# Tuning a nanobody against a curlin repeat protein

The target is a curlin associated repeat-containing protein from Rhodobacterales: MMRYLISFAVYAIAATPVLAQSNISEISQVSVGNSSLIDQTRAVSSEVSIDQIGRDNVADVADQGTNSFLIIEQSGTRQSALVQLDGSGNQGDVIQDGAGNTADISVVGTLNNFRLSQSAAELLIGSRGNTAALEQAGTGNTAFQTQLGADNAMLLSQNGADNYADLLQNGDRNSMQLEQSGDNNSAELKQFGSEATPIVVTQIGGMSVQITQTGE

The starting binder is a 123-residue nanobody: EVQLLESGGGLVQPGGSLRLSCAASGFIFRFHTMSWVRQAPGKGPEWVSGISSDGGDTYYADSVKGRFTISRDNSKNTLYLQMNSLRAEDTAVYYCARAFYFPNLDYFKILYRGQGTLVTVSS

The two are predicted to dock like this:
Amino acid sequence: MMRYLISFAVYAIAATPVLAQSNISEISQVSVGNSSLIDQTRAVSSEVSIDQIGRDNVADVADQGTNSFLIIEQSGTRQSALVQLDGSGNQGDVIQDGAGNTADISVVGTLNNFRLSQSAAELLIGSRGNTAALEQAGTGNTAFQTQLGADNAMLLSQNGADNYADLLQNGDRNSMQLEQSGDNNSAELKQFGSEATPIVVTQIGGMSVQITQTGE
Amino acid sequence: EVQLLESGGGLVQPGGSLRLSCAASGFIFRFHTMSWVRQAPGKGPEWVSGISSDGGDTYYADSVKGRFTISRDNSKNTLYLQMNSLRAEDTAVYYCARAFYFPNLDYFKILYRGQGTLVTVSS
Repeated sequence: MMRYLISFAVYAIAATPVLAQSNISEISQVSVGNSSLIDQTRAVSSEVSIDQIGRDNVADVADQGTNSFLIIEQSGTRQSALVQLDGSGNQGDVIQDGAGNTADISVVGTLNNFRLSQSAAELLIGSRGNTAALEQAGTGNTAFQTQLGADNAMLLSQNGADNYADLLQNGDRNSMQLEQSGDNNSAELKQFGSEATPIVVTQIGGMSVQITQTGE
Repeated sequence: EVQLLESGGGLVQPGGSLRLSCAASGFIFRFHTMSWVRQAPGKGPEWVSGISSDGGDTYYADSVKGRFTISRDNSKNTLYLQMNSLRAEDTAVYYCARAFYFPNLDYFKILYRGQGTLVTVSS
């Protein structure tokens, strides 16, 4: 779906040009209680697509970027995604499946890329979904975050340039935190099983680490 | 736009009380863990208190247990800190913060904080 906007609307005098806000926003909602908001009032040439299937899913996007691209896909119940985008050429995907997954994402800068995937089957009464947060600040950072199971918690922060993270939790009740500051840090962190030893890693530039843990 | 606006700070005598408020906007308040953090002059930040998204669980630093009470009103998007029996050591700028709680680590990671409100406890 293409929105051609009146941002070429000629203002003859001092009216602030509304750049062609040729922004694309698409919302598809199936079933009951789903809520979505896309705020692109300050965005330029950006695309945001939200697809919600199921009940009581929430997606809220504040897009102030230029040439931004975001897809949010929520399938199931009580999924929550908050995404804030600012800067230029940032792109990402949020994929939530199952129940009760929560994502809090903030991207500020240029050419940052992310994919956050959370899959939590509602197999156990009282189980919560997965919780993840991402902060990307800077240029050319890449983040992959995958949570498979229930009650996992993951926090990723990338502040700088050309940082790479590929984070996996496959199991239940695992905890992981990665902070990358500076440039050219690379991390692959994986937890398998339940209640694995928490991973807490801080990188301050030019560092490479690979950690695989197996818990119960 | 995430905004956290603290109010209620001021000058108070030792043993006195203050109630801090934090108005939140730009995010879905009821879905998020919140915290209070303080920073005394010349010192690093100190976590003070945290509260779960539904308000059902509250957490306190040992230095404030029994004197401070955290609460929230999700219908008003507002976080509170009731501070009683204030001491000179409580003098600090108090920040409202959105946090991420790691249960297995018993740790609140601060994601965003407001501009703060100054509390001065002095005779």

The site lies mostly on target strands, where hydrophobic residues such as V58, L82 and L155 mix with polar and acidic ones such as D60, S80, Q84 and D104. All structures and outcomes here are computed predictions that have not been tested experimentally. Numbering runs sequentially along each chain and follows no antibody scheme.

Each variant is built on and compared with the working design, the best so far. At first that is the starting nanobody, which has no reliable predicted pose.

## N104→G and L105→F

This CDR3 pair is a predicted loss for binding. Glycine adds flexibility and phenylalanine adds aromatic surface, but neither version docks convincingly, so contacts cannot explain the result.

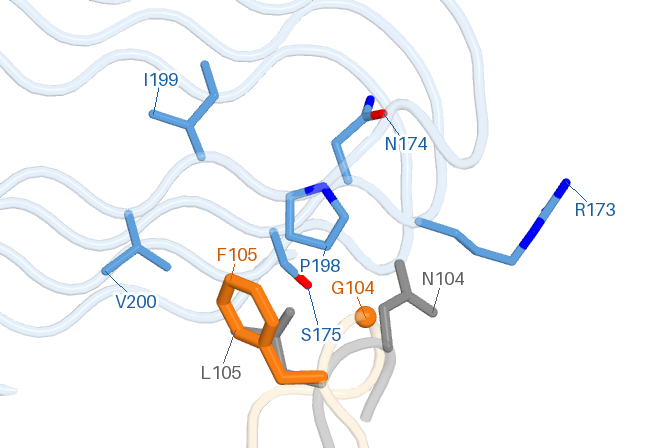
N104→G and L105→F near target R173, S175 and P198, with old side chains gray, new ones orange and target residues blue. These views use one predicted model apiece and draw its polar contacts as dashes; the discussion ignores those that don't recur across predictions.

## F102→Y and Y107→L

Predicted binding with these changes worsens. One CDR3 ring gains a hydroxyl while another gives way to an aliphatic side chain. The pose stays uncertain, leaving the cause open.

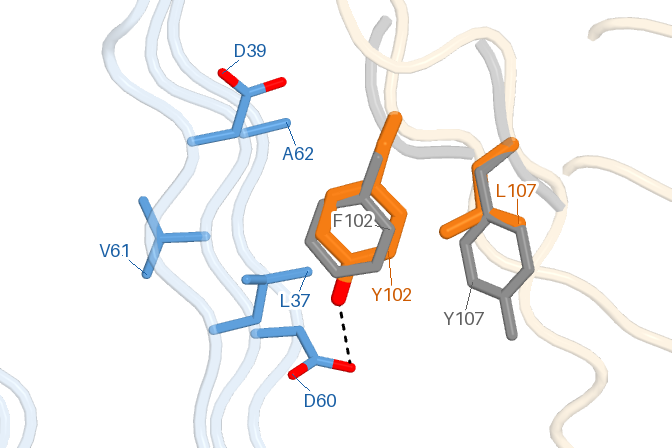
F102→Y and Y107→L near target L37, D39 and D60, with the old binder laid onto the new pose.

## N104→G and L111→F

These CDR3 changes seem to hurt in the model, again without a dependable pose. Both losses involving binder G104 include a second change, so the glycine cannot be blamed alone.

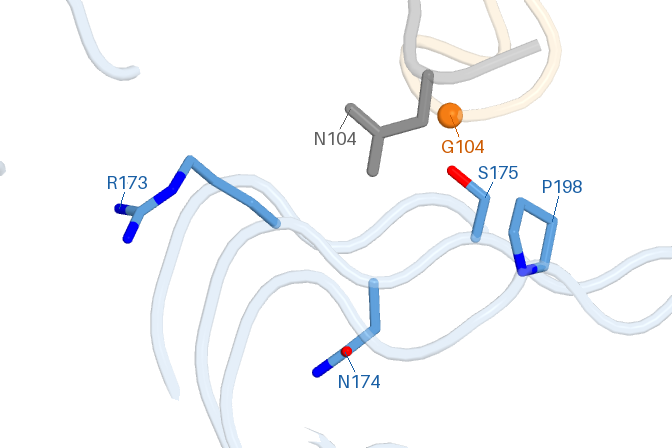
N104→G near target R173, N174 and S175.

## D106→G and K109→P

Expected affinity after this pair is reduced. CDR3 gives up two charges, and its backbone becomes freer at one position and more restricted at the other. No clear binding mode emerges.

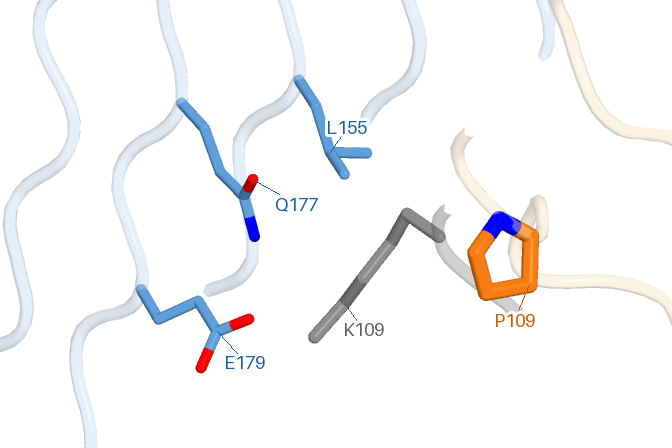
K109→P near target L155, Q177 and E179.

## F100→N and K109→H

These mutations compromise predicted affinity. CDR3 trades a hydrophobic ring for a small amide and a lysine for a mostly neutral histidine. With docking still unresolved, there are no trustworthy contacts to compare, and the starting sequence remains the working design.

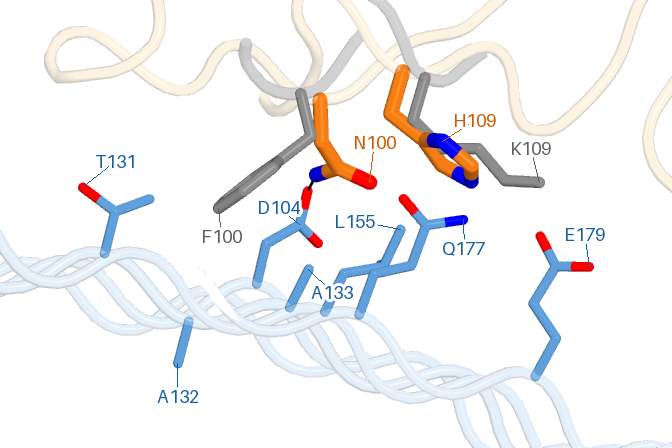
F100→N and K109→H near target T131, A133, L155 and Q177.

## F27→Y and I28→T

This CDR1 pair is predicted to improve binding greatly, and both changes are carried forward. The nanobody now has a well-defined pose. Its Y27 rests against target D60 and L82, while its T28 contacts target V58 and hydrogen-bonds to D60 through both backbone and side chain.

Threonine keeps isoleucine's branched shape but adds a hydroxyl, which plausibly suits a spot where a valine sits beside a carboxylate. Since the changes arrive together, their shares of the gain are unknown.

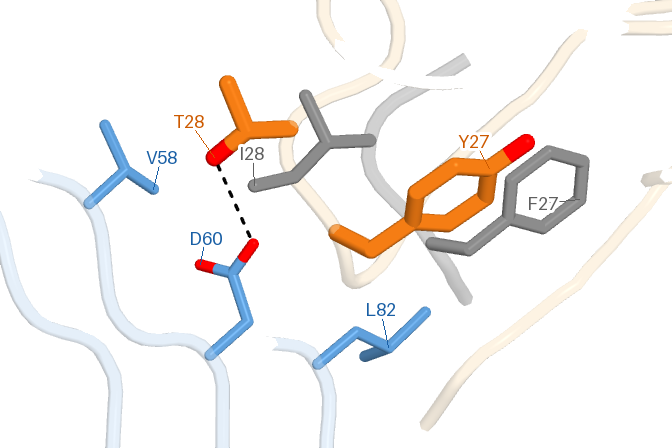
F27→Y and I28→T with target V58, D60 and L82.

## T33→I and D106→G

This pair is a predicted gain for binding and joins the working design. Neither position, 33 in CDR1 or 106 in CDR3, touches the target consistently before or after. Elsewhere, binder Y107 gains a hydrogen bond to target Q177, and binder N104 stops packing against target S175.

The effect may be indirect, perhaps through loop shape or one less negative charge facing an acidic surface. D106→G also appeared in an earlier loss, so it guarantees nothing by itself.

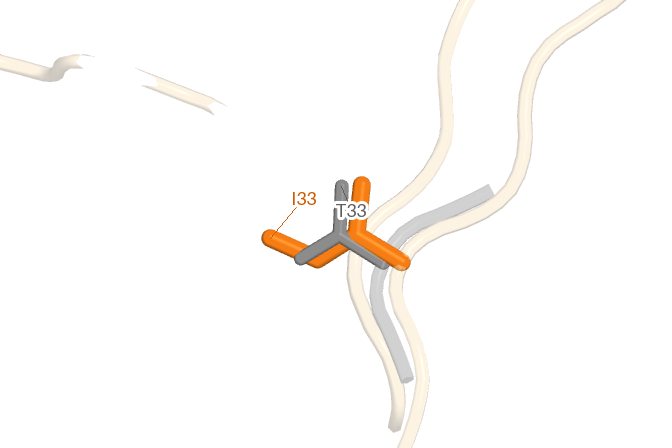
T33→I, with no target residue close enough to be drawn.

## F31→V and R98→W

Modelled binding with these changes worsens sharply, and the pose becomes unreliable. In the working design, F31 in CDR1 covers target V58 and S80. R98 in CDR3 lies against target L82, hydrogen-bonds to Q84 and forms a salt bridge with D104. Tryptophan cannot replace that charge and valine has less reach than phenylalanine, so either could contribute.

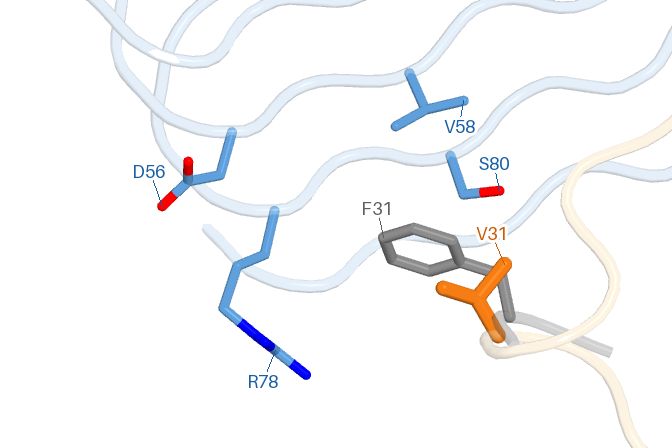
F31→V near target V58 and S80, with the variant laid onto the earlier design's pose.

## G26→F and N104→H

These changes seem to hurt predicted binding badly. G26 in CDR1 only grazes target L37, and phenylalanine finds no lasting contact there. In CDR3, a hydrogen bond to the backbone of target R173 gives way to histidine packing against that residue.

Binder E1, V2 and Y27 also lose contacts with target D39, Q84 and D60, respectively. That suggests bulk at position 26 disturbs both CDR1 and the nearby N-terminus.

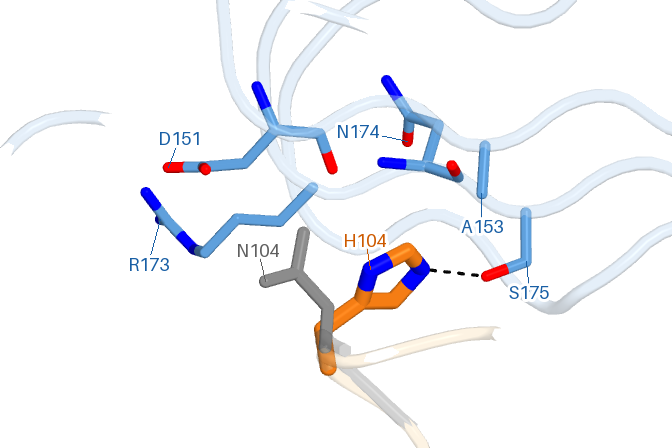
N104→H near target D151 and R173, with the old binder laid onto the new pose.

## F31→N and H32→Y

Computed affinity after this CDR1 pair is improved, and both changes are kept. Binder N31 gives up the phenylalanine's contact with target V58 but stays against S80 and adds a hydrogen bond to it. Where binder H32 touches only target L82, Y32 also reaches target T102 and D104 and hydrogen-bonds to S80 and the L82 backbone. Binder R98 gains packing against target D104 too.

A reasonable reading is that the pair satisfies exposed polar groups while the tyrosine ring covers more of the strands.

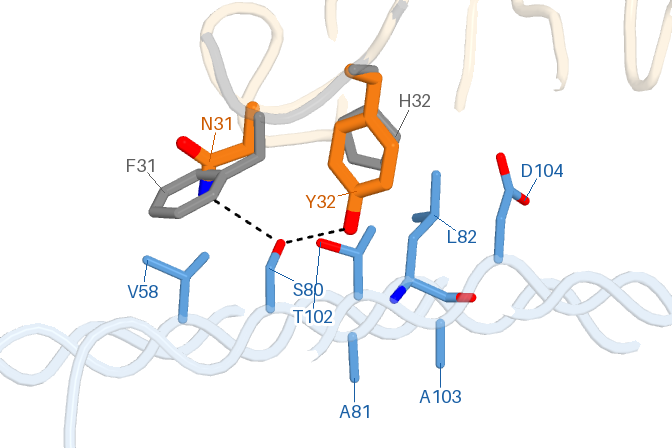
F31→N and H32→Y with target S80, L82, T102 and D104.

## K109→Y and L111→F

These CDR3 mutations compromise modelled affinity. Binder K109 lies along target L155 and Q177, whereas tyrosine keeps only L155. Binder F111 meets the same target residues as leucine, D104 and A133. The rings find no new partners, and the flexible aliphatic chains may simply fit better.

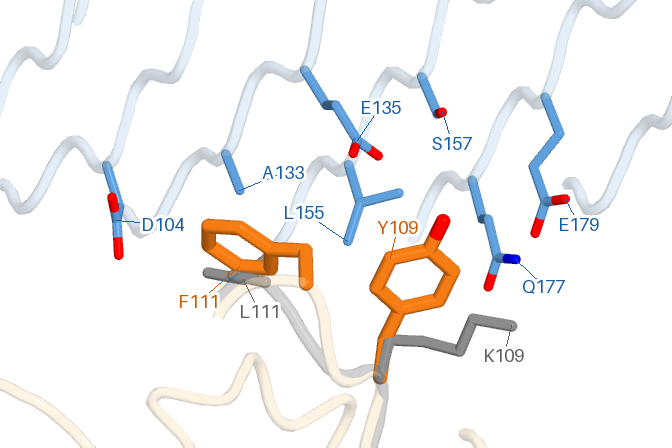
K109→Y and L111→F near target D104, A133, L155 and Q177.

## N31→P and R98→Y

This pair is expected to impair binding severely, and no credible pose remains. Proline restricts CDR1 and lacks the amide that can bond to target S80, while tyrosine cannot form the salt bridge to target D104. Both variants with an aromatic at binder position 98 lose the pose, but both also alter position 31, so the causes stay entangled.

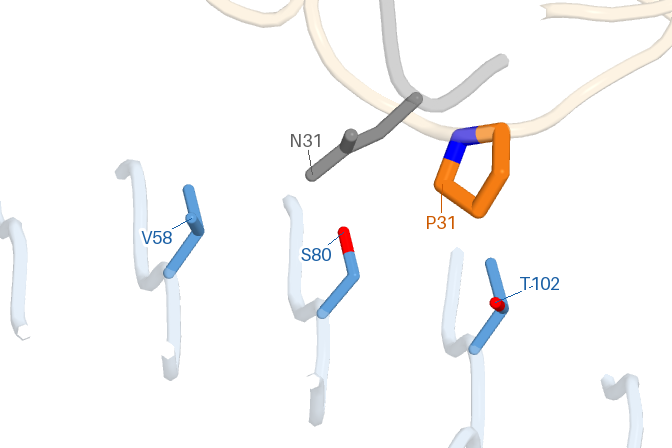
N31→P near target V58, S80 and T102, with the variant laid onto the earlier design's pose.

## R30→L and R98→K

This pair is a large predicted loss for binding. R30 in CDR1 only brushes target V58, and leucine makes no stable contact. Binder K98 keeps the salt bridge to target D104 and the contact with L82, but loses the Q84 hydrogen bond and the packing on D104.

Charge alone appears insufficient, perhaps because arginine's broad guanidinium group can serve several partners at once. A cost from R30→L cannot be excluded.

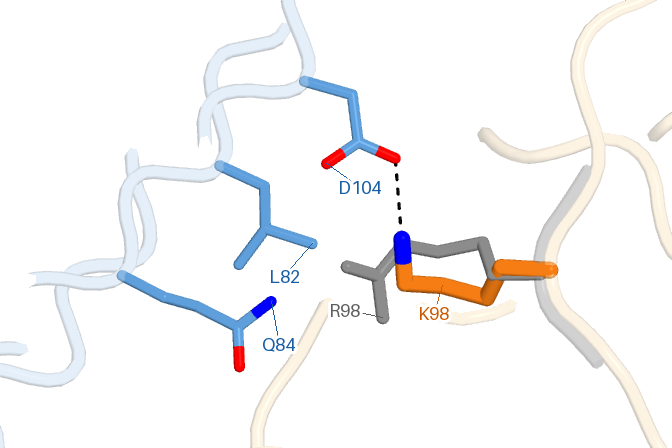
R98→K with target L82, Q84 and D104.

## G26→Y and T28→R

Predicted binding with these CDR1 changes worsens greatly. Arginine might seem a match for target D60, yet it loses threonine's hydrogen bonds there and the V58 contact, and merely skims L82. Binder Y26 loses glycine's faint contacts with target L37 and D60.

Binder Y27 trades target L82 for L37, while binder E1 and V2 again lose their D39 and Q84 contacts. Both aromatics tried at position 26 accompany this N-terminal disruption, hinting that the position needs to stay small.

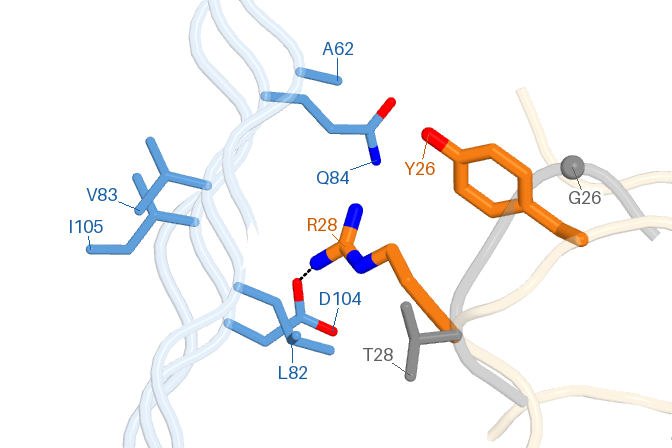
G26→Y and T28→R near target A62, L82 and Q84, with the old binder laid onto the new pose.

## N104→G and L105→W

These CDR3 changes seem to hurt in the prediction. Glycine loses the asparagine's hydrogen bond to the backbone of target R173, and tryptophan sits on target P198 just as leucine does. The loop apparently gives up a polar anchor without gaining a partner.

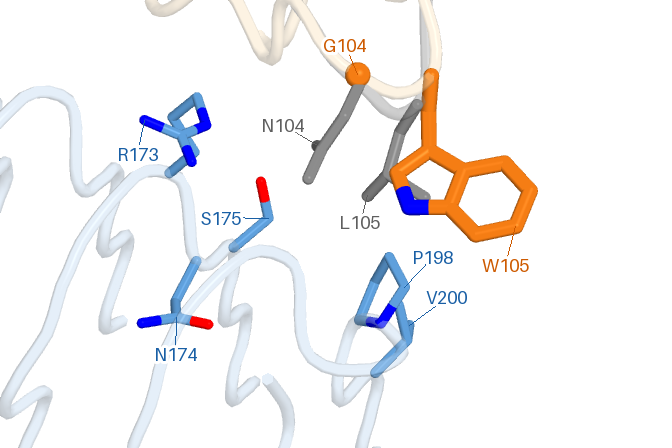
N104→G and L105→W near target R173 and P198.

## F102→E and N104→R

Expected affinity after this CDR3 pair is greatly reduced. Binder F102 spans target A153, L155, M176 and Q177, whereas glutamate retains only A153. Binder R104 still bonds to the target R173 backbone and adds a backbone hydrogen bond and a salt bridge with target D151.

Distant contacts shift too: binder T28 leaves target V58, and binder N31 moves from target S80 to S35 and V58. Putting a charge on a largely hydrophobic patch probably costs more than the new salt bridge returns.

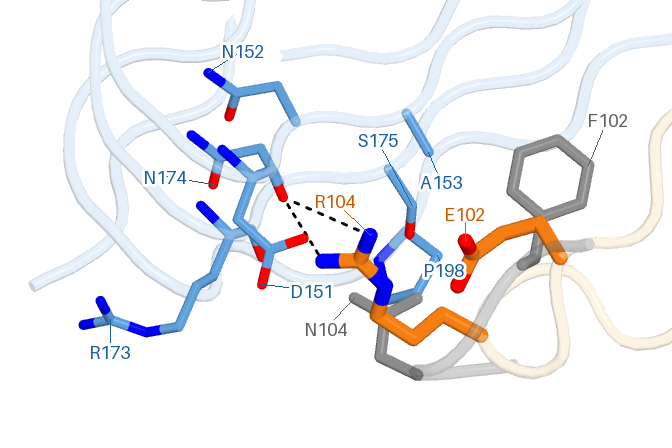
F102→E and N104→R near target D151, A153 and R173.

## The final design and what this target wants

The best design overall is: EVQLLESGGGLVQPGGSLRLSCAASGYTFRNYIMSWVRQAPGKGPEWVSGISSDGGDTYYADSVKGRFTISRDNSKNTLYLQMNSLRAEDTAVYYCARAFYFPNLGYFKILYRGQGTLVTVSS

It carries F27→Y, I28→T, F31→N, H32→Y, T33→I and D106→G. Its interface is confidently modelled, and its predicted binding is far better than the starting nanobody's.

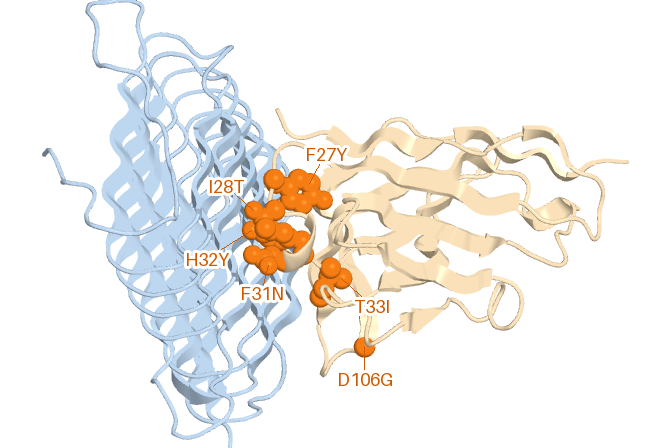
The final complex, with the target pale blue, the binder pale orange and side chains that differ from the start shown as orange spheres.

In CDR1, the predictions favor a mix of packing and hydrogen bonding: tyrosines at 27 and 32 around target L82, a small hydroxyl-bearing residue at 28 for target D60, and an amide at 31 for target S80. Binder I33 and G106 are favored as a pair, apparently indirectly.

In CDR3, they favor arginine at 98 for target Q84 and D104, and phenylalanines at 100 and 102 over the patch around target A153 and L155. Binder N104 and Y107 supply hydrogen bonds, while L105, K109 and L111 supply aliphatic packing. In the framework, E1 pairs with target D39 and R42, and V2 rests on target Q84.

Because every variant changes two residues, these preferences are inferences. Within that limit, the predictions argue against bulk at binder positions 26 and 28, replacing R98 even with lysine, a charge at 102, and larger rings that reach no new target residue.